Worked variants of a nanobody on a CAAX prenyl protease 2/Lysostaphin resistance protein A-like domain

The target is a CAAX prenyl protease 2/Lysostaphin resistance protein A-like domain-containing protein, shown here as what may be one domain of it: MIEKLKTYTSKLSFWWPIVLVPIWQELVFRYLPYRFIYLPIGKFWEVGLLSNIVFATLHWYIGKWFTIWAFLWGIILWWVMGRYGLIPAILLHSLVNVVDLRFGIRKLFRNKHGAEINGGL
The binder is a nanobody, numbered sequentially along the chain, and this starting sequence is the first template: QVKLQESGGGLVQPGGSLRLSCASSVPLSRFQLMGWYRQAPGKQRELVAGIDPQGDTVYADSVKGRFTISRDDAKNTVFLQMNSLTTEDTAVYYCNAEETGPFGDIDYWGQGTQVTVSS

Predicted starting complex, target first:
């Protein structure tokens, strides 16, 4: 029982930032603004940039440089969502988070007051 | 040079149907959003329907359930099927295509086709 719980907890810690976070974040910051704001209004970059500012500023607790990193990837993810759809955007986001986790990108950009957080975007 | 050519407008009785076509001189894959706008005399131009590269659609509330937008990428053509027409649908209908660029969005417009619903 305890070994199965430890294994399950370890798998959740690995899968959370790679699978669950990209799904949730792409739904909220790309799909919903695209479907319910962009399509009716027809202003692709205005909607995308405003949504991306919100997305990026939610990463401020990690550090200002990671916030900029998140903003740059948010631009790319917005374009991918618009051209290829939600699933390709989720997959790209997951790949970025795998890279961030494996190479410790969050530690490179952490400010002195930020909490150490394991995970990507 | 991008050109959009509308066709299929005309005179129809209330309750009737029309199908508008918009032929593009370039592949539809260049556009992020294509659609139809209309302008009745003395009114502002309003969105009627739009369609994106994935086939997602948007409709004005006044036409939901009566109008259907579709696209045929092989023919470089977007269609608007208009059913259950009323006199309130009388307007000039314009095809629009949005192309996204690095410095902003570019809109292309057709010349318009008149739709008149009259008893």
Every structure here is computed, and each verdict on binding comes from a score calculated on such a model, not from a measurement.

Problem 1: The variant S29Q/V58L changes two positions of the nanobody. S29, in CDR1, makes a backbone H-bond to the target's R83. V58, in CDR2, packs against the target's L39 and P40. How does enlarging both side chains affect the design?

Solution: The variant comes out far behind the template in the prediction, so the template is unchanged. Neither new residue is placed with confidence, so the contacts cannot explain the result. Bulk is one possible cause, since both new side chains are larger, but the pair does not show which mutation matters.

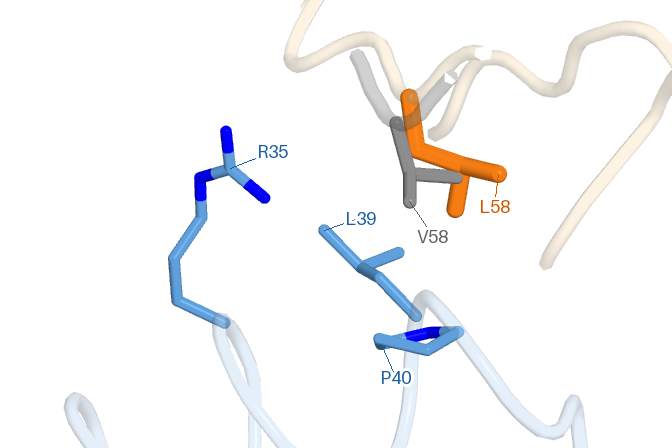
Close-up of V58L, with the old side chain in gray, the new one in orange and the target's R35, L39 and P40 in blue. Each close-up shows one of several predicted models, with close polar atoms joined by dashes; the text counts only contacts that most of the models share.

Problem 2: The next variant is Q32I/V58I. The template's Q32, in CDR1, H-bonds to the target's Y34 and to the backbone of G82, and packs on Y38, F44 and G82. V58 again sits on L39 and P40. What follows when Q32 becomes purely hydrophobic and V58 grows slightly?

Solution: In the prediction this variant also comes out far behind, and the template stays. The model gives no reliable position for I32 or I58. Isoleucine cannot make glutamine's side-chain H-bonds, which is a likely part of the loss, though V58I may contribute too.

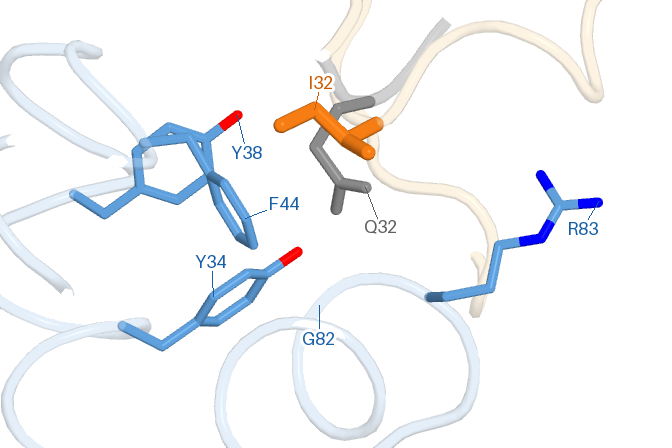
Close-up of Q32I, with the target's Y34, Y38, F44, G82 and R83.

Problem 3: Q32I returns, now with a different partner, in Q32I/T57W. Q32 has the same polar and packing contacts as before. T57, in CDR2, makes a backbone H-bond to the target's R35. Does the new partner change the answer?

Solution: It does not: the variant comes out far behind in the prediction and is dropped. Again neither new residue has a trustworthy placement. Q32I has now been in two heavily losing pairs, which fits a need for a polar side chain there, but the bulky W57 could also be responsible.

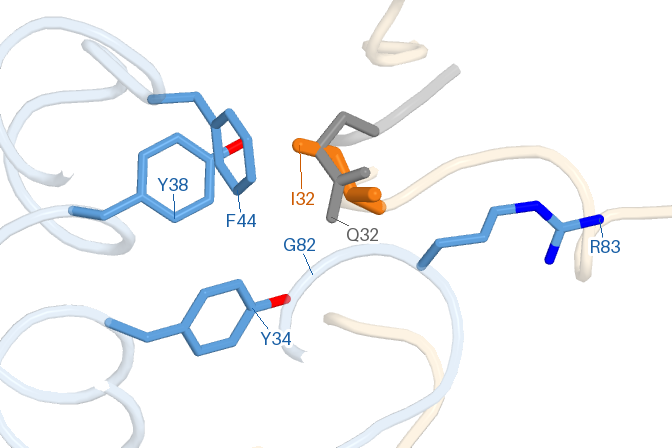
Close-up of Q32I, with the target's Y34, Y38, F44, G82 and R83.

Problem 4: T100V is a single mutation in CDR3. T100 packs on the target's F44. What does exchanging its hydroxyl for a methyl do beside an aromatic residue?

Solution: The variant comes out ahead in the prediction and becomes the template. V100 still packs on F44 and now reaches the target's W45 as well. A likely reason is that a fully hydrophobic side chain suits this aromatic pair better than a partly polar one.

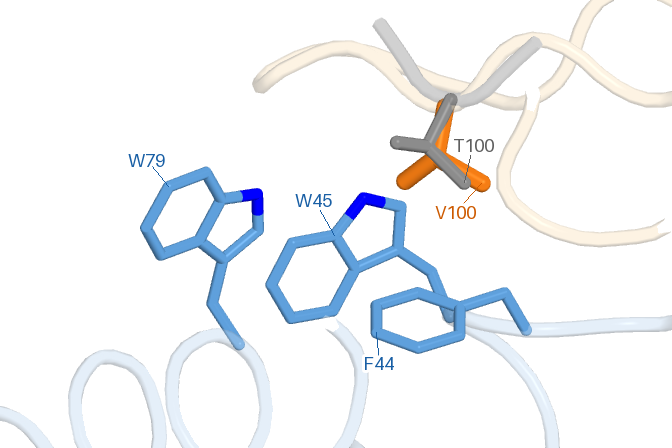
Close-up of T100V, with the target's F44, W45 and W79.

Problem 5: From the template carrying V100, the variant E98M/V100I changes two CDR3 residues. E98 H-bonds to the target's Y38 and packs on it, while V100 packs on F44 and W45. Is a more hydrophobic loop better still?

Solution: This one comes out far behind in the prediction, and V100 and E98 both stay. Neither M98 nor I100 is confidently placed. Methionine cannot replace glutamate's side-chain H-bond to Y38, which may explain some of the drop, but the result does not separate the two mutations.

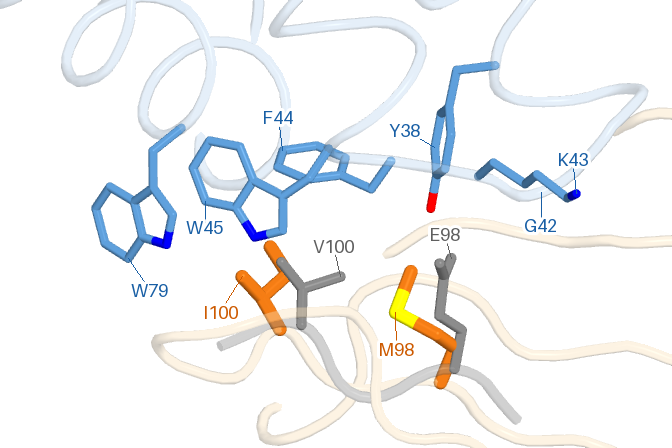
Close-up of E98M and V100I, with the target's Y38, G42, K43, F44, W45 and W79.

Problem 6: L33V/E98R trims a CDR1 residue and reverses a charge in CDR3. The template's L33 packs on the target's Y38 and L39. E98 H-bonds to Y38 and packs on it. What do a smaller residue 33 and a positive residue 98 do together?

Solution: The variant comes out far ahead in the prediction, and both mutations enter the template. R98 H-bonds to the backbone of Y38 and L39 and packs on Y38 and G42, while V33 keeps only Y38. D105, also in CDR3, gains an H-bond to the backbone of K43. Some contacts disappear: F31's backbone H-bond to R83, and Q32's packing on F44 and G82. Arginine's long, polar side chain probably helps by reaching more of the target's backbone, though the share due to L33V is unknown.

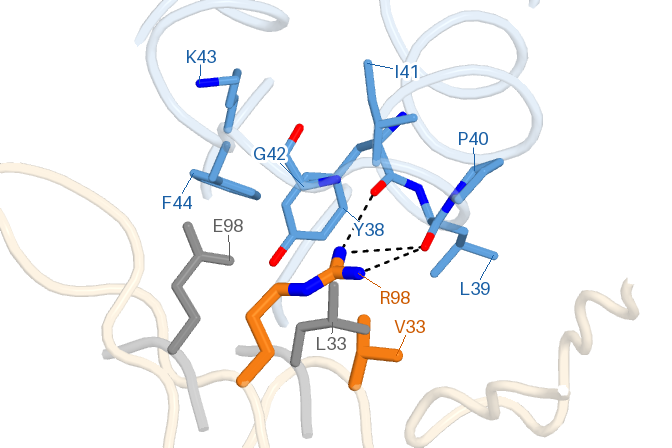
Close-up of E98R and L33V, with the target's Y38, L39, P40, I41, G42, K43 and F44.

Problem 7: Q32R/D105E makes residue 32 positive and lengthens an acidic side chain in CDR3. In the new template, Q32 H-bonds to the target's Y34 and to the backbone of G82, and packs on Y38. D105 H-bonds to the backbone of K43 and F44 and packs on K43. Can arginine stand in for glutamine here?

Solution: The variant comes out far behind in the prediction, so Q32 and D105 remain. R32 keeps its H-bond to the backbone of G82 but only packs on Y34, and it loses Y38. E105 H-bonds to Y38 instead and packs on Y38 and F44. V33 gains L39, but S29's backbone H-bond to R83, L47's packing on P40 and R98's H-bond to the backbone of Y38 all go. One possible reason is repulsion between R32 and the target's positively charged R83 nearby, although D105E changed as well.

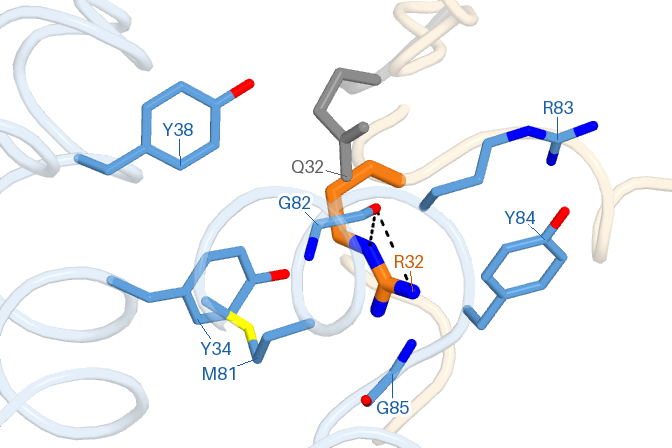
Close-up of Q32R, with the target's Y34, Y38, M81, G82, R83, Y84 and G85.

Problem 8: P53V/V100I pairs a CDR2 position with a familiar CDR3 one. P53 has no steady contact with the target, and V100 in this template packs on F44. What does a little more hydrophobic surface at each place achieve?

Solution: The variant comes out ahead in the prediction, and the template now carries V53 and I100. V53 packs on the target's R83, and I100 packs on F44 and W45. Q32 gains an H-bond to R83, and D52 gains packing on L39. The larger I100 plausibly covers the aromatic pair better, but P53V may account for some or all of the gain.

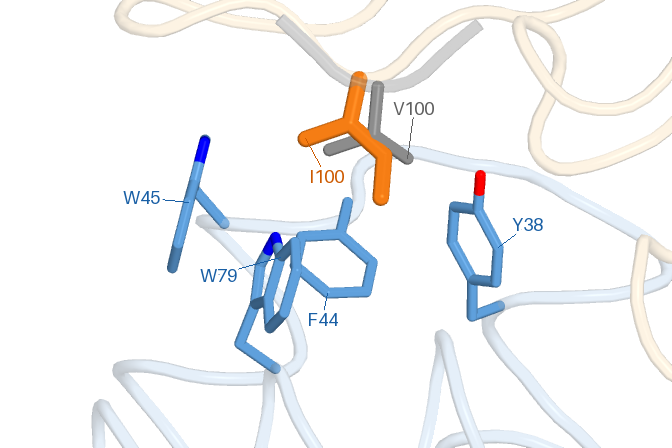
Close-up of V100I, with the target's Y38, F44, W45 and W79.

Problem 9: G104E puts a charged side chain where CDR3 has none. G104 makes only slight contact with the target's W45. Does the added charge find a use?

Solution: The variant comes out level with the template in the prediction, and G104 is kept. E104 makes no steady contact with the target. The position is probably too marginal for the change to matter.

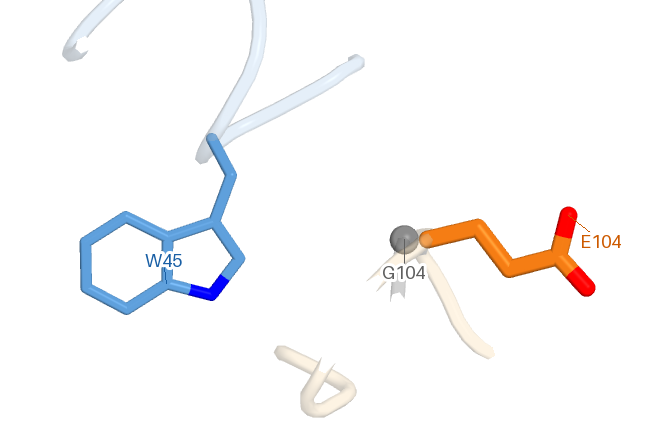
Close-up of G104E, with the target's W45.

Problem 10: Q54N/D105E shortens one polar side chain and lengthens another. Q54, in CDR2, H-bonds to the backbone of the target's M81 and G82 and packs on Y84. D105 H-bonds to the backbone of K43 and F44. What is the net effect?

Solution: In the prediction the variant comes out level, and the template is retained. N54 keeps only the H-bond to the backbone of G82. E105 keeps K43's backbone, loses F44's, and gains an H-bond to Y38 and packing on it. D52 no longer packs on L39, nor R98 on Y38 and G42. Both new residues remain polar, so gains and losses may roughly cancel.

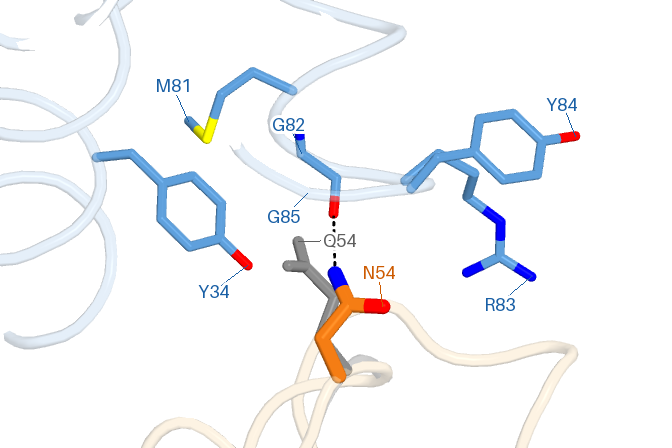
Close-up of Q54N, with the target's Y34, M81, G82, R83, Y84 and G85.

Problem 11: D52F/G101Y introduces two aromatic residues. D52, in CDR2, H-bonds to the target's Y34 and packs on Y34 and L39. G101, in CDR3, makes a backbone H-bond to W45. Is ring against ring a good exchange for the H-bond?

Solution: The variant comes out far behind in the prediction and is not carried forward. F52 packs on Y34 but has no H-bond to it, while Y101 keeps the backbone H-bond to W45. Q32 loses its H-bond to Y34 and its packing on Y38, and S29 loses its backbone H-bond to R83. New contacts appear from Q32 to R83, from the nanobody's Y37 to the backbone of L39, and from V58 to R35. Phenylalanine's lack of a polar group at 52 is a likely cause, but G101Y is not ruled out.

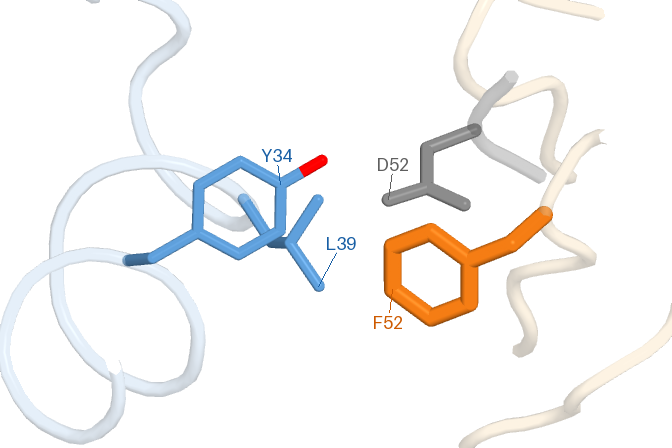
Close-up of D52F, with the target's Y34 and L39.

Problem 12: T57D is a single mutation in CDR2. T57 makes a backbone H-bond to the target's R35. Does a negative side chain near an arginine help?

Solution: The variant comes out level in the prediction, so T57 stays. D57 makes the same backbone H-bond and no other steady contact. Since the backbone makes the contact, the side chain probably has little influence.

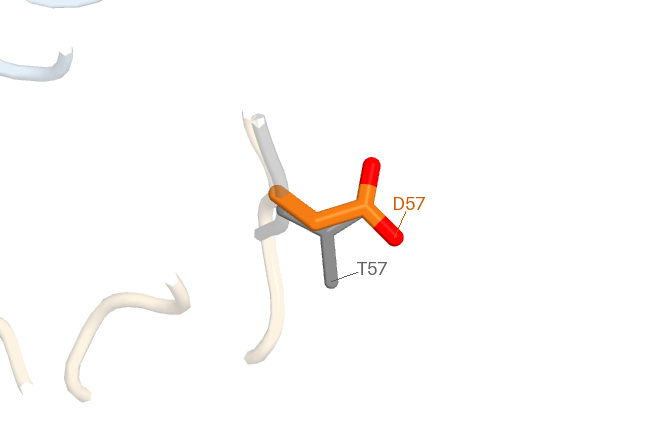
Close-up of T57D, where no target residue is close enough to be drawn.

Problem 13: D52I tests position 52 alone. D52 H-bonds to the target's Y34 and packs on Y34 and L39. Can an aliphatic side chain hold the place by packing only?

Solution: It comes out far behind in the prediction, and D52 stays in the template. I52 still packs on both Y34 and L39, but the H-bond is gone. Q32 again loses Y34 and Y38, and S29 its backbone H-bond to R83, while Q32 gains packing on R83, V58 on R35 and I100 on G82. With the packing intact, the missing polar group is the likeliest reason.

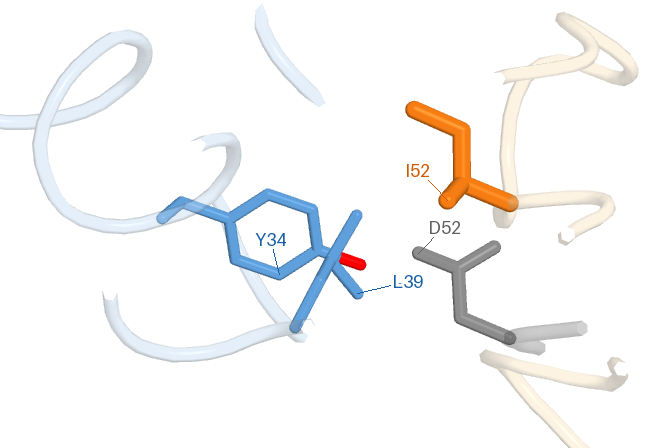
Close-up of D52I, with the target's Y34 and L39.

Problem 14: D56L/D105E changes two acidic residues. D56, in CDR2, just grazes the target's L39. D105 H-bonds to the backbone of K43 and F44. Does a greasy residue 56 earn its place?

Solution: The variant comes out level in the prediction, leaving the template as it is. L56 packs on Y34 and L39. E105 H-bonds to Y38 and to the backbone of K43 and packs on Y38, while R98 loses its packing on Y38. The extra hydrophobic contact may be offset by the loss elsewhere.

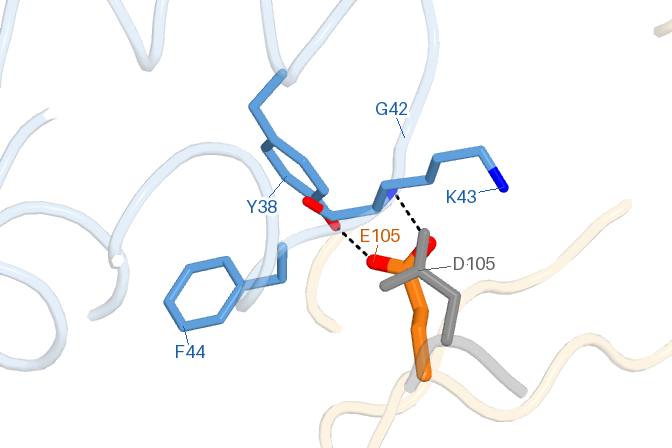
Close-up of D105E, with the target's Y38, G42, K43 and F44.

Problem 15: P102A trims a CDR3 residue that lies at the margin of the target's W45. Does the proline matter?

Solution: The variant comes out level in the prediction, and P102 is kept. A102 has the same faint contact with W45. With so little contact before or after, a small change in size probably counts for little.

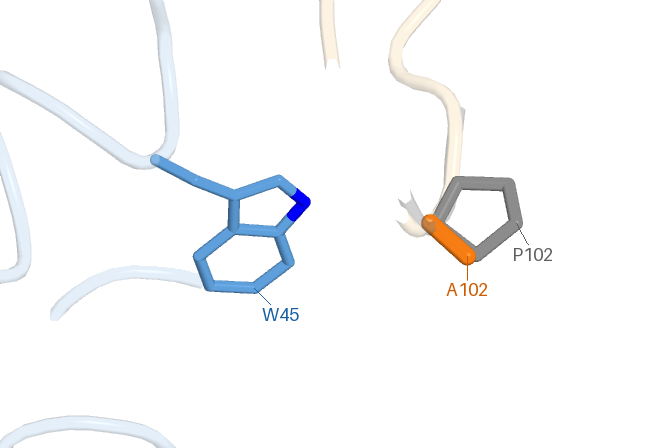
Close-up of P102A, with the target's W45.

Problem 16: S29G/T57V alters two residues that both reach the target through their backbones, S29 to R83 and T57 to R35. What happens when only the side chains change?

Solution: The variant comes out level in the prediction, and the template does not change. G29 and V57 keep both backbone H-bonds. That fits the idea that neither original side chain contributes much.

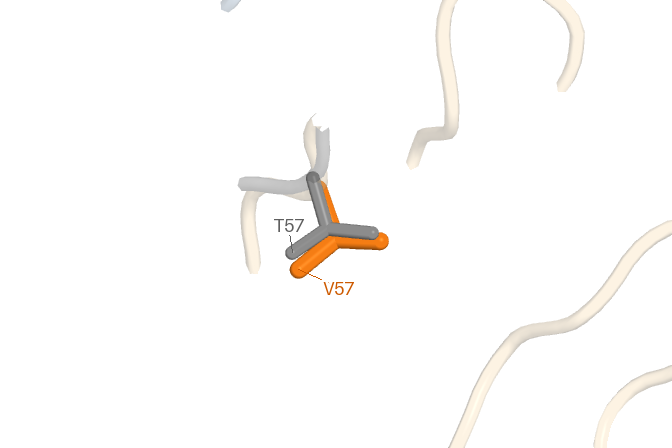
Close-up of T57V, where no target residue is close enough to be drawn.

Problem 17: Q54W/V58F places two large aromatics in CDR2. Q54 H-bonds to the backbone of the target's M81 and G82 and packs on Y84. V58 packs on L39 and P40. Does added aromatic surface repay the lost polarity?

Solution: The variant comes out behind in the prediction, plainly though not drastically, and is set aside. W54 packs on Y84 and G85 without the H-bonds, and F58 still packs on L39 and P40. D56 gains packing on R35, but S29's backbone H-bond to R83, Q32's H-bond to R83 and V53's packing on R83 are lost. The loss of Q54's polar group is a probable factor, with V58F's share unresolved.

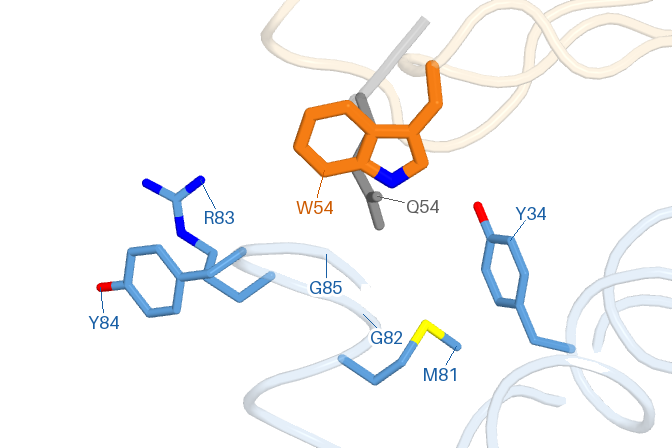
Close-up of Q54W, with the target's Y34, M81, G82, R83, Y84 and G85.

The best design overall is the template from Problem 8, which differs from the start by L33V, P53V, E98R and T100I. It comes out far ahead of the start in the prediction, with a moderately confident modelled interface: QVKLQESGGGLVQPGGSLRLSCASSVPLSRFQVMGWYRQAPGKQRELVAGIDVQGDTVYADSVKGRFTISRDDAKNTVFLQMNSLTTEDTAVYYCNAREIGPFGDIDYWGQGTQVTVSS

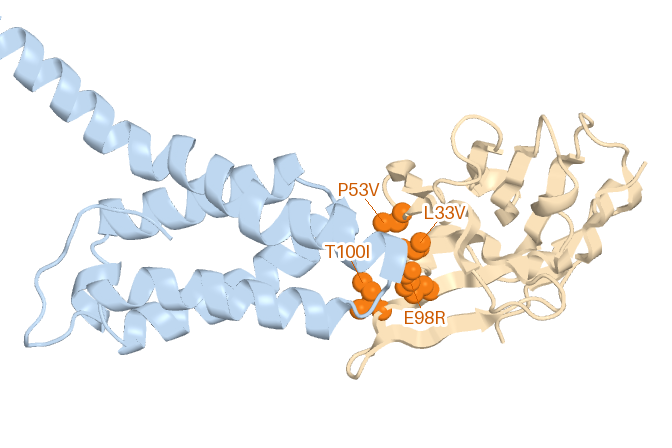
The whole final complex, with the target in pale blue, the nanobody in pale orange and the side chains that differ from the start as orange spheres.

What does this target want from a binder? The predictions favor polar side chains at the center of the site. D52 has the clearest case: isoleucine alone costs a great deal even while packing on the same residues, so an H-bonding group facing Y34 looks important. Q32 probably needs to stay a neutral, polar residue, since isoleucine and arginine both appear in heavily losing variants, though never alone. Q54 seems to tolerate asparagine better than tryptophan, again judged only from pairs.

In CDR3, the predictions favor a hydrophobic residue at 100 against F44 and W45. Valine beats threonine on its own, and isoleucine is in the best design, though it also appears in a losing pair with E98M. Arginine at 98, which reaches the backbone of Y38 and L39, arrives with the largest gain, shared with L33V. At 105, aspartate and glutamate look interchangeable in two of three pairs, and the third also carried Q32R.

Valine is the safest choice at 58, against L39 and P40: leucine, isoleucine and phenylalanine all appear in losing variants, though none was tried alone. Positions 29 and 57 make their H-bonds through the backbone, so small changes there seem harmless, while the larger S29Q and T57W appear only in losing pairs. G104 and P102, at the edge, offer little to gain. Above all, the predictions advise against trading a side-chain H-bond for hydrophobic bulk.